Minibinder design against a DinB superfamily protein

The target was a DinB superfamily protein from Cytophagales.

Target sequence: MQNELPNLALLLQRSFKKNAWHGPSVRESLENLTPELAQKRIPGTHSIIELVAHMTSWRMFVVKRLQGDADFKVSDEANFPAATDWVATLNALEESHTQLMEALKSFPEHKLHETVPNASAPYSFYILLHGIVHHDLYHTGQIMLIRRAEL

Starting binder: MALTREEFERALRFVIQAMEELGEDPEILEFMKEQGDMEDPERATRELAAELKEVAEEIFRRLAN

Folding the sequences together gives this model.
Amino acid sequence: MQNELPNLALLLQRSFKKNAWHGPSVRESLENLTPELAQKRIPGTHSIIELVAHMTSWRMFVVKRLQGDADFKVSDEANFPAATDWVATLNALEESHTQLMEALKSFPEHKLHETVPNASAPYSFYILLHGIVHHDLYHTGQIMLIRRAEL
Amino acid sequence: MALTREEFERALRFVIQAMEELGEDPEILEFMKEQGDMEDPERATRELAAELKEVAEEIFRRLAN
């Protein structure tokens, strides 16, 4: 049997922290951003700060489900919060990572392929964890695209 | 601080690798739909990778001149 949960935890850690040998991490995409730069957006789309708050909301959804909270929801307001305080937004993202890694350490591996309760579709915790990695990667790419004007 | 060409090229490689390893799994793509920000997450991911590739090529042209 493969060590699926430890491999997912490593994937989550590398996708968030510096030391991703195959590309930038979430943290690296946010390096050197000022509050002014965090307000940048492609017209008609979300700004960097809104994307980071959005990523945090969905990372917290994963944390709550890993912890056994079947009723936690990302409300419409929390999906893309009206975030204006860059330092606070960054701190919330960092805290979400701490909580996610702690939740993974406590998660019973035998539940990995059980269905996530009260999700919009019948997917497993295995899919949830891969999904949040893909979600982070997608938004990291969006952040880099928004930052292209700095080139 | 401005982004370097190298940082942008790393972002491109990262997204491409993500598509090869994590994207196109129908169950993962269903999770991406749940986030509420795209109807077709597979297409959205492909389009993002294409845009990043175009920007990287533009940077190369500028530096080559």

All structures and effects on binding described here were predicted by computation, not measured.

The first variant changed the binder's methionine 32 to phenylalanine and leucine 48 to valine. Neither had assignable contacts, since the starting binder could not be placed reliably on the target. With these mutations, the predicted association seemed to deteriorate. The placement stayed uncertain, offering no explanation, and the starting binder remained the working design.

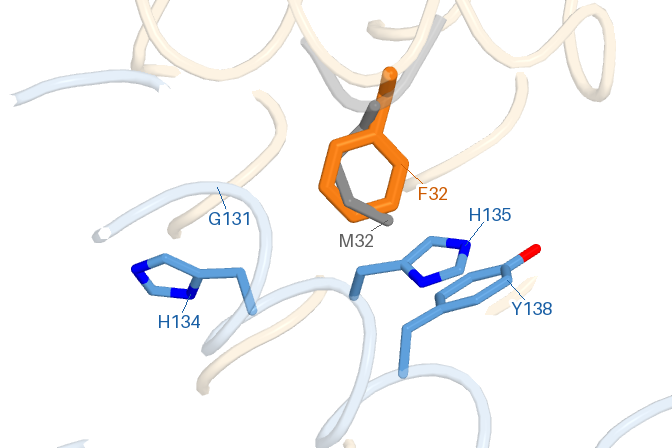
Methionine 32 to phenylalanine, old side chain gray and new orange, with target Gly131, His134, His135 and Tyr138 in blue. In every panel, a dashed line is a polar contact in that particular model; the description keeps to bonds found in a majority of the models.

Next came glutamate 34 to tryptophan, again with no known contacts. After this mutation, the binder was predicted to bind more loosely. No dependable pose emerged to show why, and it was dropped.

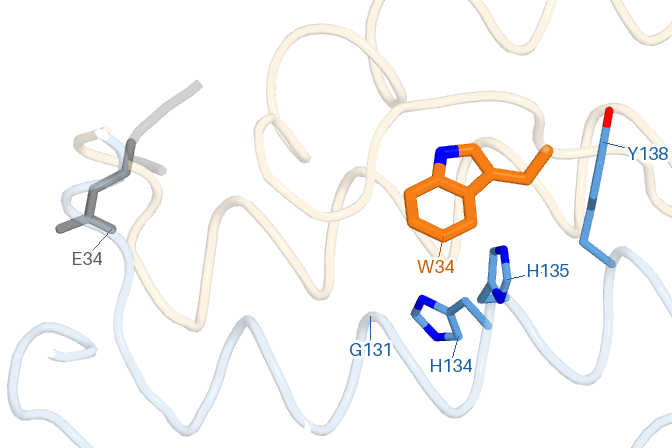
Glutamate 34 to tryptophan, the old binder overlaid on the new pose, with target His134, His135 and Tyr138.

Leucine 22, whose contacts were also unknown, was changed to histidine. This strengthened predicted binding and was kept. The binder now had a defined pose, with His22 of its first helix against the target's His134, though that contact alone did not explain the gain.

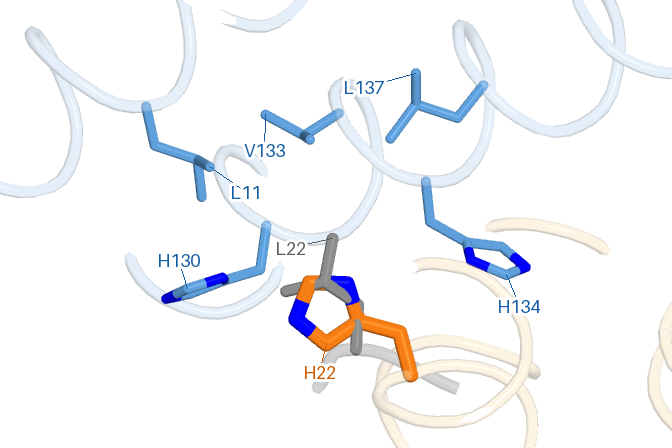
Leucine 22 to histidine, with target His130, His134 and Leu137.

Glutamate 34 to isoleucine altered the second helix. The glutamate lay against the target's Trp58 and Ser120, hydrogen bonding to the Ser120 backbone and to Tyr123. Modelled binding suffered badly, and the mutation was discarded. The binder lost its defined pose, probably because an isoleucine side chain cannot make those hydrogen bonds.

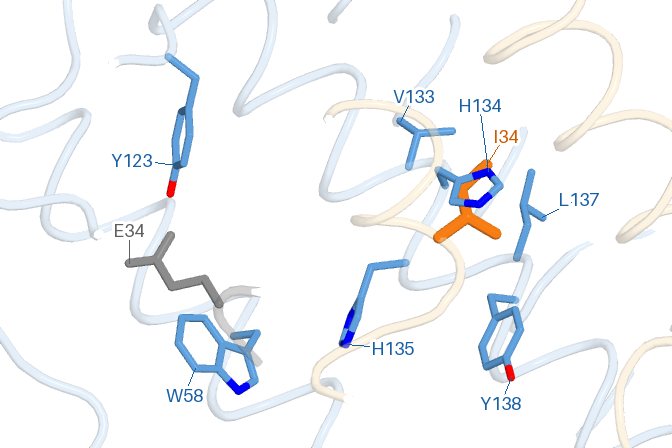
Glutamate 34 to isoleucine, overlaid on the earlier pose, with target Trp58 and Tyr123.

Phenylalanine 8 to tyrosine was paired with glutamine 35 to methionine. Phe8, in the first helix, touched the target's Met144, Arg148 and Leu151; Gln35, in the second, touched target His54, Trp58 and His135 and hydrogen bonded through its backbone to Asn79. When the pair entered the working design, predicted binding improved, and both stayed. Tyr8 added a hydrogen bond to the target's Met144 backbone, while Met35 rested on target Trp58 and His135, its backbone now bonding to Trp58. Either mutation could have been responsible.

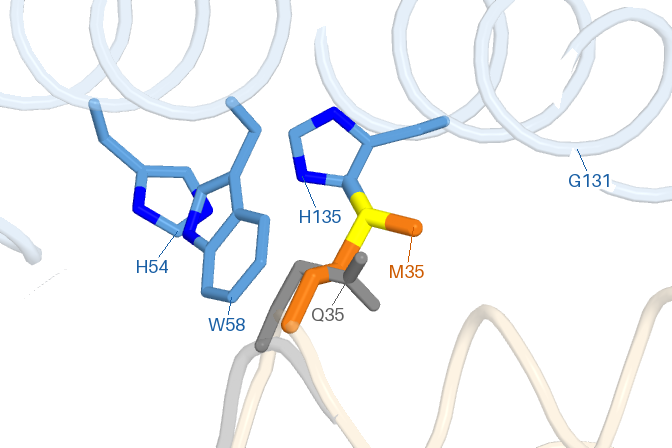
Glutamine 35 to methionine, with target His54, Trp58 and His135.

Histidine 22 to leucine came with arginine 62 to glutamate. His22 lay against target His134, and Arg62, in the third helix, grazed target Leu151. The binder showed a gain in computed affinity, and both were adopted. Leu22 still met His134, while Glu62 had no lasting contact. Since leucine had earlier fared worse than histidine, the gain may have come from reversing a charge near the target's Arg148, but this was not tested alone.

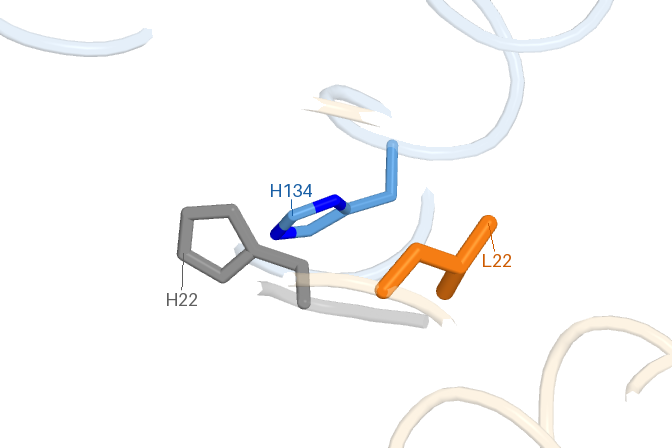
Histidine 22 to leucine, with target His134.

Alanine 11 to glycine removed a first-helix methyl group that rested on the target's Pro24. With this mutation, the modelled association seemed to improve, and it was retained. Gly11 only brushed target Pro24 and Met144, so the contacts gave no clear reason.

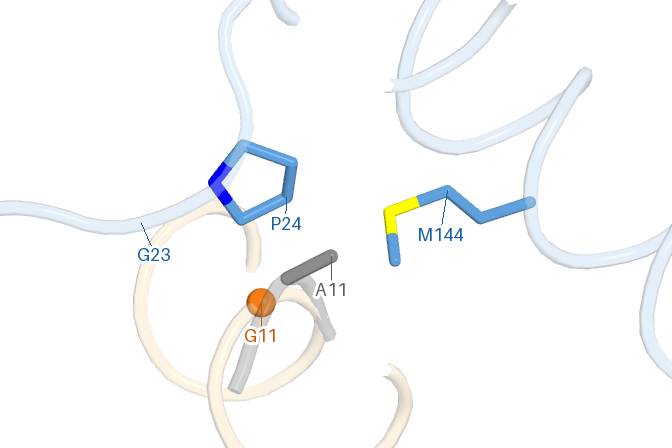
Alanine 11 to glycine, with target Gly23, Pro24 and Met144.

Leucine 3 to valine, in the opening loop, and isoleucine 59 to leucine, in the third helix, replaced residues that just reached the target's Leu151. Afterwards the binder was expected to bind tighter, and both were carried forward. Val3 remained marginal, but Leu59 settled against target Arg148 and Leu151, and the binder's Glu62 formed a salt bridge with that arginine. A better-seated third helix was a plausible cause.

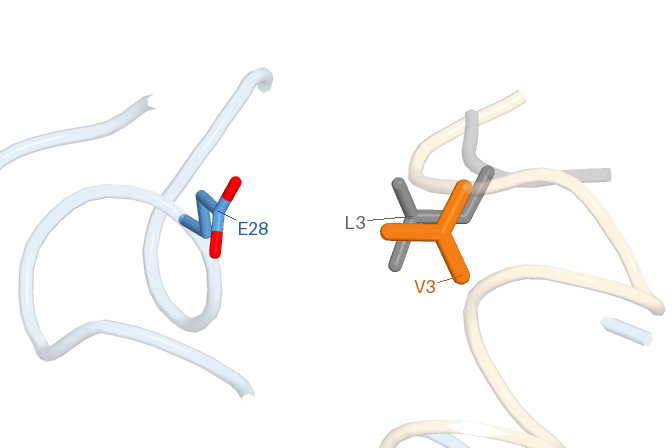
Leucine 3 to valine, with target Glu28.

Methionine 19 to leucine accompanied leucine 59 to phenylalanine. Met19, in the first helix, touched target Leu137 and Tyr138, and Leu59 touched target Arg148 and Leu151. The pair weakened predicted binding and was rejected. Leu19 reached only Tyr138 and Phe59 only Leu151, suggesting that one or both shapes fitted less well.

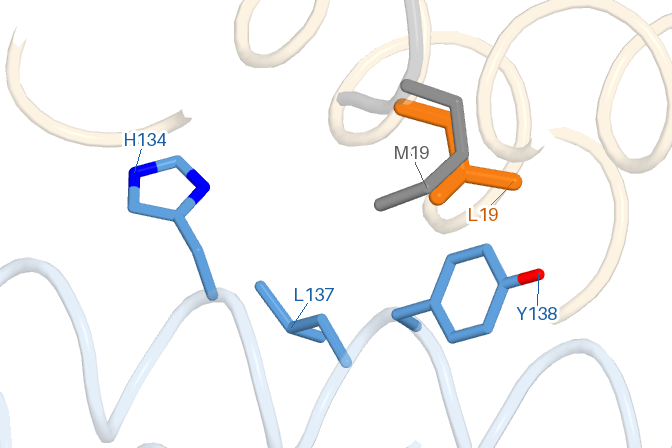
Methionine 19 to leucine, with target His134, Leu137 and Tyr138.

Glutamate 27 to serine was combined with glutamate 34 to isoleucine, both in the second helix. Glu27 leaned on target Ile127, while Glu34 touched target Trp58 and hydrogen bonded to Ser120 and Tyr123. Computed binding suffered severely, and neither was kept. The pose became uncertain, as with Ile34 alone, again pointing to the lost hydrogen bonds.

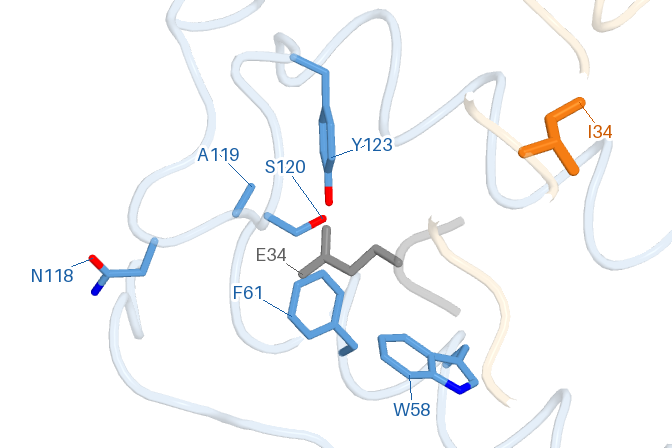
Glutamate 34 to isoleucine, overlaid on the earlier pose, with target Trp58, Ser120 and Tyr123.

Tyrosine 8 to phenylalanine was tried alone. Tyr8 touched the target's Met144, Arg148 and Leu151 and hydrogen bonded to the Met144 backbone. When this was introduced, predicted binding was greatly weakened, so tyrosine stayed. Phe8 touched only Met144, suggesting that in this version of the binder the hydroxyl held the ring in place.

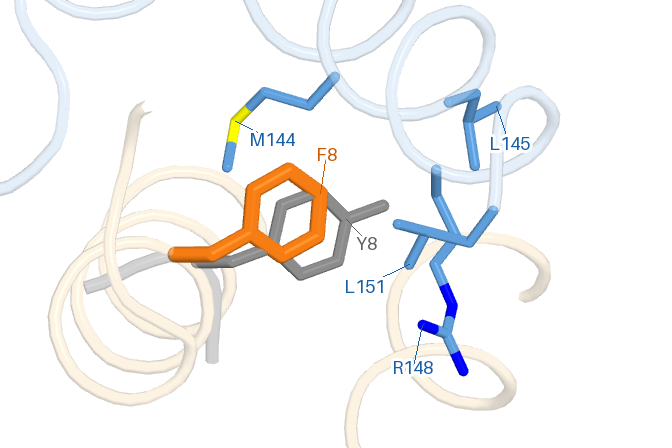
Tyrosine 8 to phenylalanine, with target Met144, Arg148 and Leu151.

Another variant combined alanine 2 to serine, leucine 12 to valine, valine 15 to threonine and leucine 48 to glutamine. The Ala2 backbone bonded to target Asn32, Leu12 touched target Met144, and Val15 touched target Pro24. Leu48, in the third helix, sat among target Tyr138, Gly141, Gln142 and Leu145. The binder showed a large loss in predicted affinity, and all four were dropped. No reliable pose remained, perhaps because several nonpolar contact residues became smaller or polar at once.

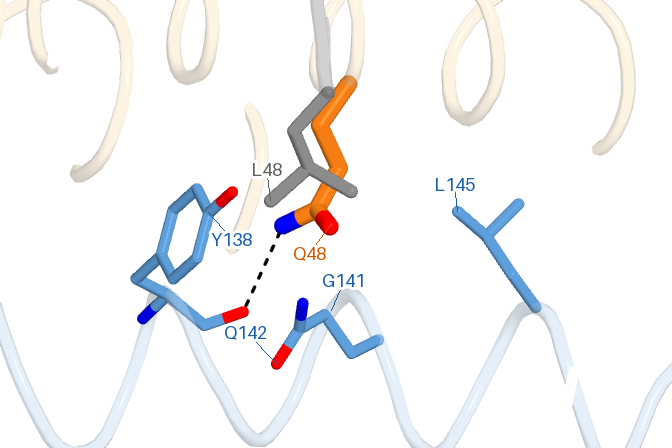
Leucine 48 to glutamine, with target Tyr138, Gly141, Gln142 and Leu145.

Tyrosine 8 to phenylalanine was then paired with phenylalanine 31 to aspartate. Tyr8 held its contacts around target Met144, and Phe31, in the second helix, nestled among target Tyr123, Leu128, Gly131 and Ile132. With both mutations, the modelled association seemed to deteriorate sharply, and they were discarded. The binder could no longer be placed with confidence. A charge in that nonpolar patch was probably costly, although Phe8 alone had already done great harm.

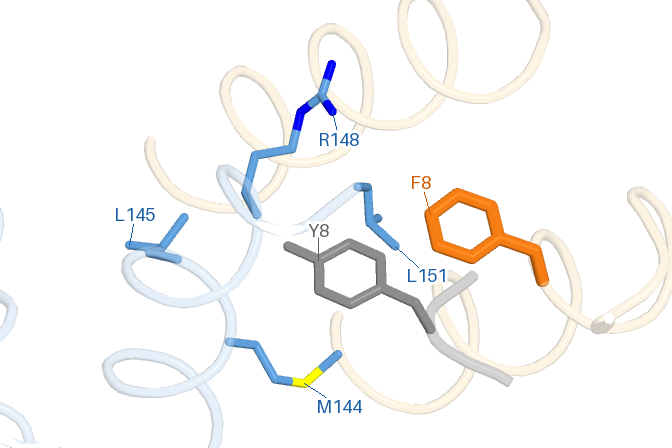
Tyrosine 8 to phenylalanine, overlaid on the earlier pose, with target Met144, Arg148 and Leu151.

Arginine 5 to glutamine, leucine 22 to phenylalanine, phenylalanine 31 to valine and aspartate 37 to glutamate came together. Arg5 grazed target Leu151, Leu22 touched target His134, Phe31 occupied its nonpolar patch, and Asp37, in a loop, brushed target Asn79. Afterwards the binder was predicted to bind about as before, and the working design stood. Gln5 had no steady partner, Phe22 kept His134, Val31 touched target Tyr123, Ile127, Leu128 and Gly131, and Glu37 hydrogen bonded to Asn79. The patch apparently accepted a smaller hydrophobic residue, though gains and losses may have cancelled.

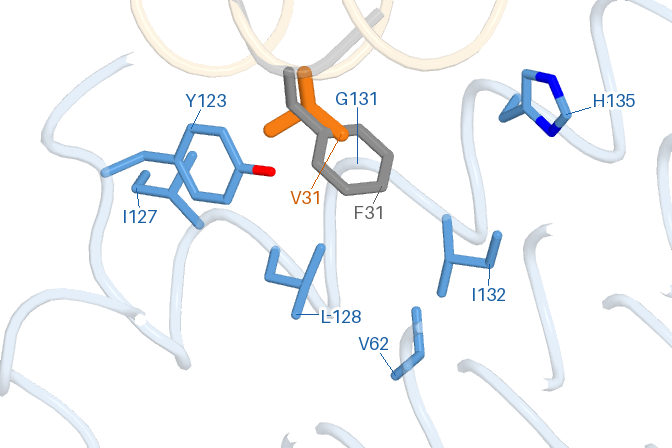
Phenylalanine 31 to valine, with target Tyr123, Ile127, Leu128 and Ile132.

Glutamate 30 to aspartate shortened a second-helix side chain lying on the target's Ala121. This left predicted binding essentially unchanged and was not adopted. Asp30 made the same contact, so length seemed to matter little there.

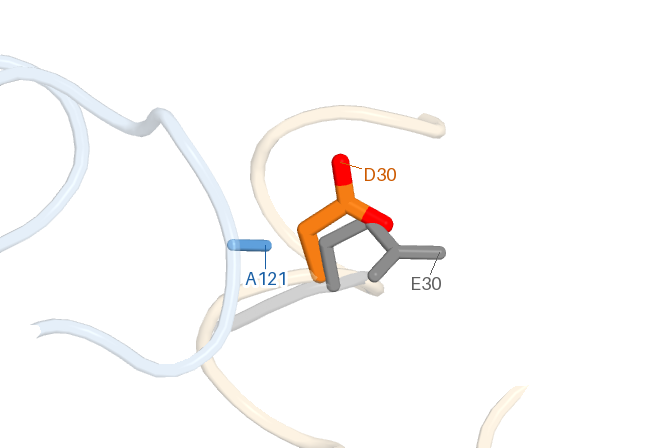
Glutamate 30 to aspartate, with target Ala121.

Tyrosine 8 to phenylalanine was next joined by glycine 11 to isoleucine, glycine 23 to alanine and leucine 63 to arginine. Tyr8 was still bonded to target Met144, Gly11 skimmed target Pro24 and Met144, and the other two lacked steady contacts. Computed binding improved, and all four were kept. Phe8 lost the hydrogen bond but lay against target Met144, Arg147, Arg148 and Leu151, and Ile11 reached target Pro24, Glu28 and Met144. Ala23 and Arg63 stayed off the interface. Added packing, or helices stiffened by replacing glycines, may have outweighed the missing hydroxyl, but no mutation could be credited alone.

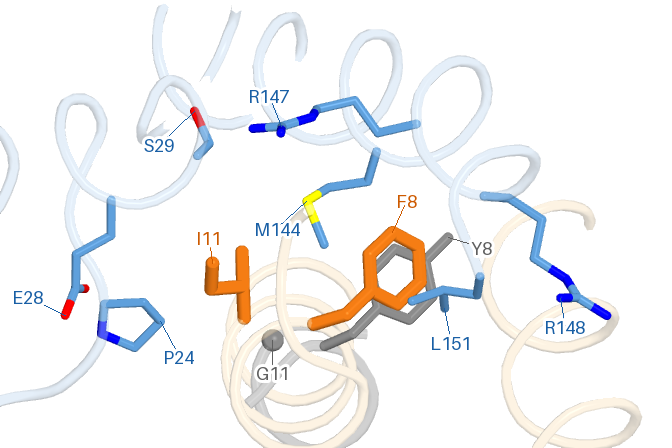
Tyrosine 8 to phenylalanine and glycine 11 to isoleucine, with target Pro24, Glu28, Met144 and Arg148.

Arginine 5 to leucine and phenylalanine 14 to valine both altered the first helix. Arg5 sat near the like-charged target Arg148, and Phe14 spanned target Pro24 and Leu137. When they were introduced, modelled binding was much weakened, and both were rejected. Leu5 only grazed target Leu151, while Val14 touched target Gly23 and Pro24 but not Leu137. Losing the ring's reach may have cost more than any relief of charge repulsion.

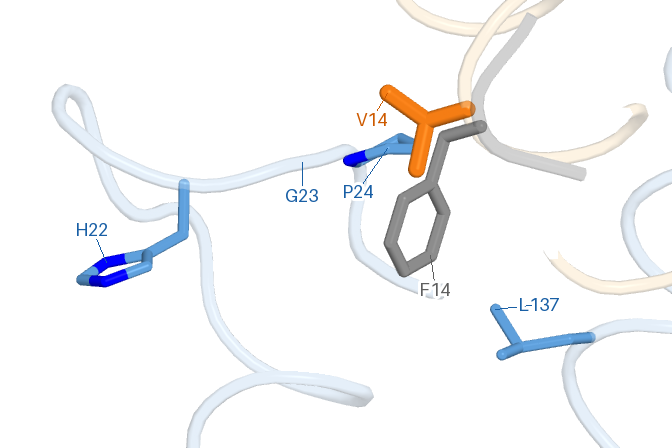
Phenylalanine 14 to valine, with target Gly23, Pro24 and Leu137.

Alanine 18 to leucine came with isoleucine 28 to lysine. Ala18, in the first helix, lightly touched target His134 and Leu137, and Ile28, in the second, rested on target His130 and His134. The binder's predicted affinity roughly matched that of the working design, which was retained. Leu18 met target Pro24 and Leu137 while Lys28 kept only His130, changes that may have offset each other.

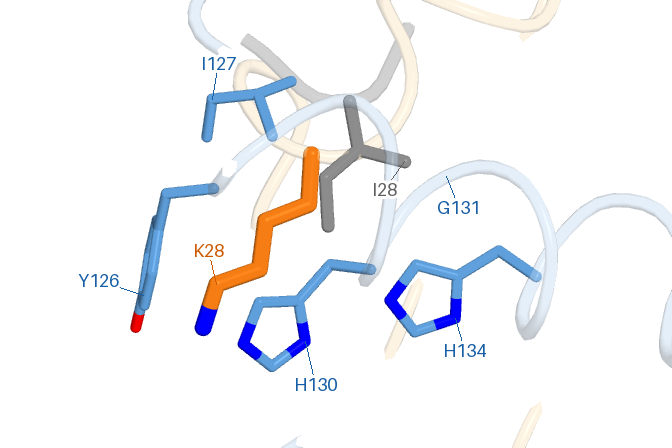
Isoleucine 28 to lysine, with target Ile127, His130 and His134.

The best design overall carried Val3, Ile11, Ala23, Met35, Leu59, Glu62 and Arg63, with positions 8 and 22 back at their original residues. It had a confidently modelled interface and was predicted to bind far better than the starting binder.

Final binder: MAVTREEFERILRFVIQAMEELAEDPEILEFMKEMGDMEDPERATRELAAELKEVAEELFRERAN

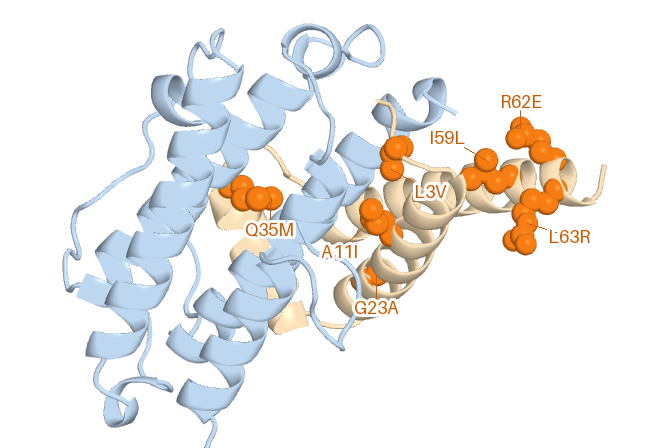
The final complex, target pale blue and binder pale orange, with side chains that differ from the start as orange spheres.

Overall, the predictions favored a largely hydrophobic face across all three binder helices, with one polar anchor: Glu34, hydrogen bonded to the target's Ser120 and Tyr123. Nearby they favored a nonpolar residue at binder position 31, against target Tyr123 and Leu128, with Met35 on target Trp58 and His135. In the first helix, the preferred arrangement had an aromatic ring at position 8 on target Met144, either tyrosine or, in the variant with Ile11, phenylalanine, and had Phe14 and Met19 long enough to reach target Leu137. In the third, it had Leu48 on target Tyr138 and Leu145, Leu59 on target Arg148 and Leu151, and Glu58 and Glu62 paired with that arginine.

The predictions argued most clearly against hydrophobic replacements for the binder's Glu34. On the weaker evidence of combined mutations, they also disfavored a charge at binder position 31, a polar residue at 48, shorter side chains at 14 and 19, and a bulky ring at 59.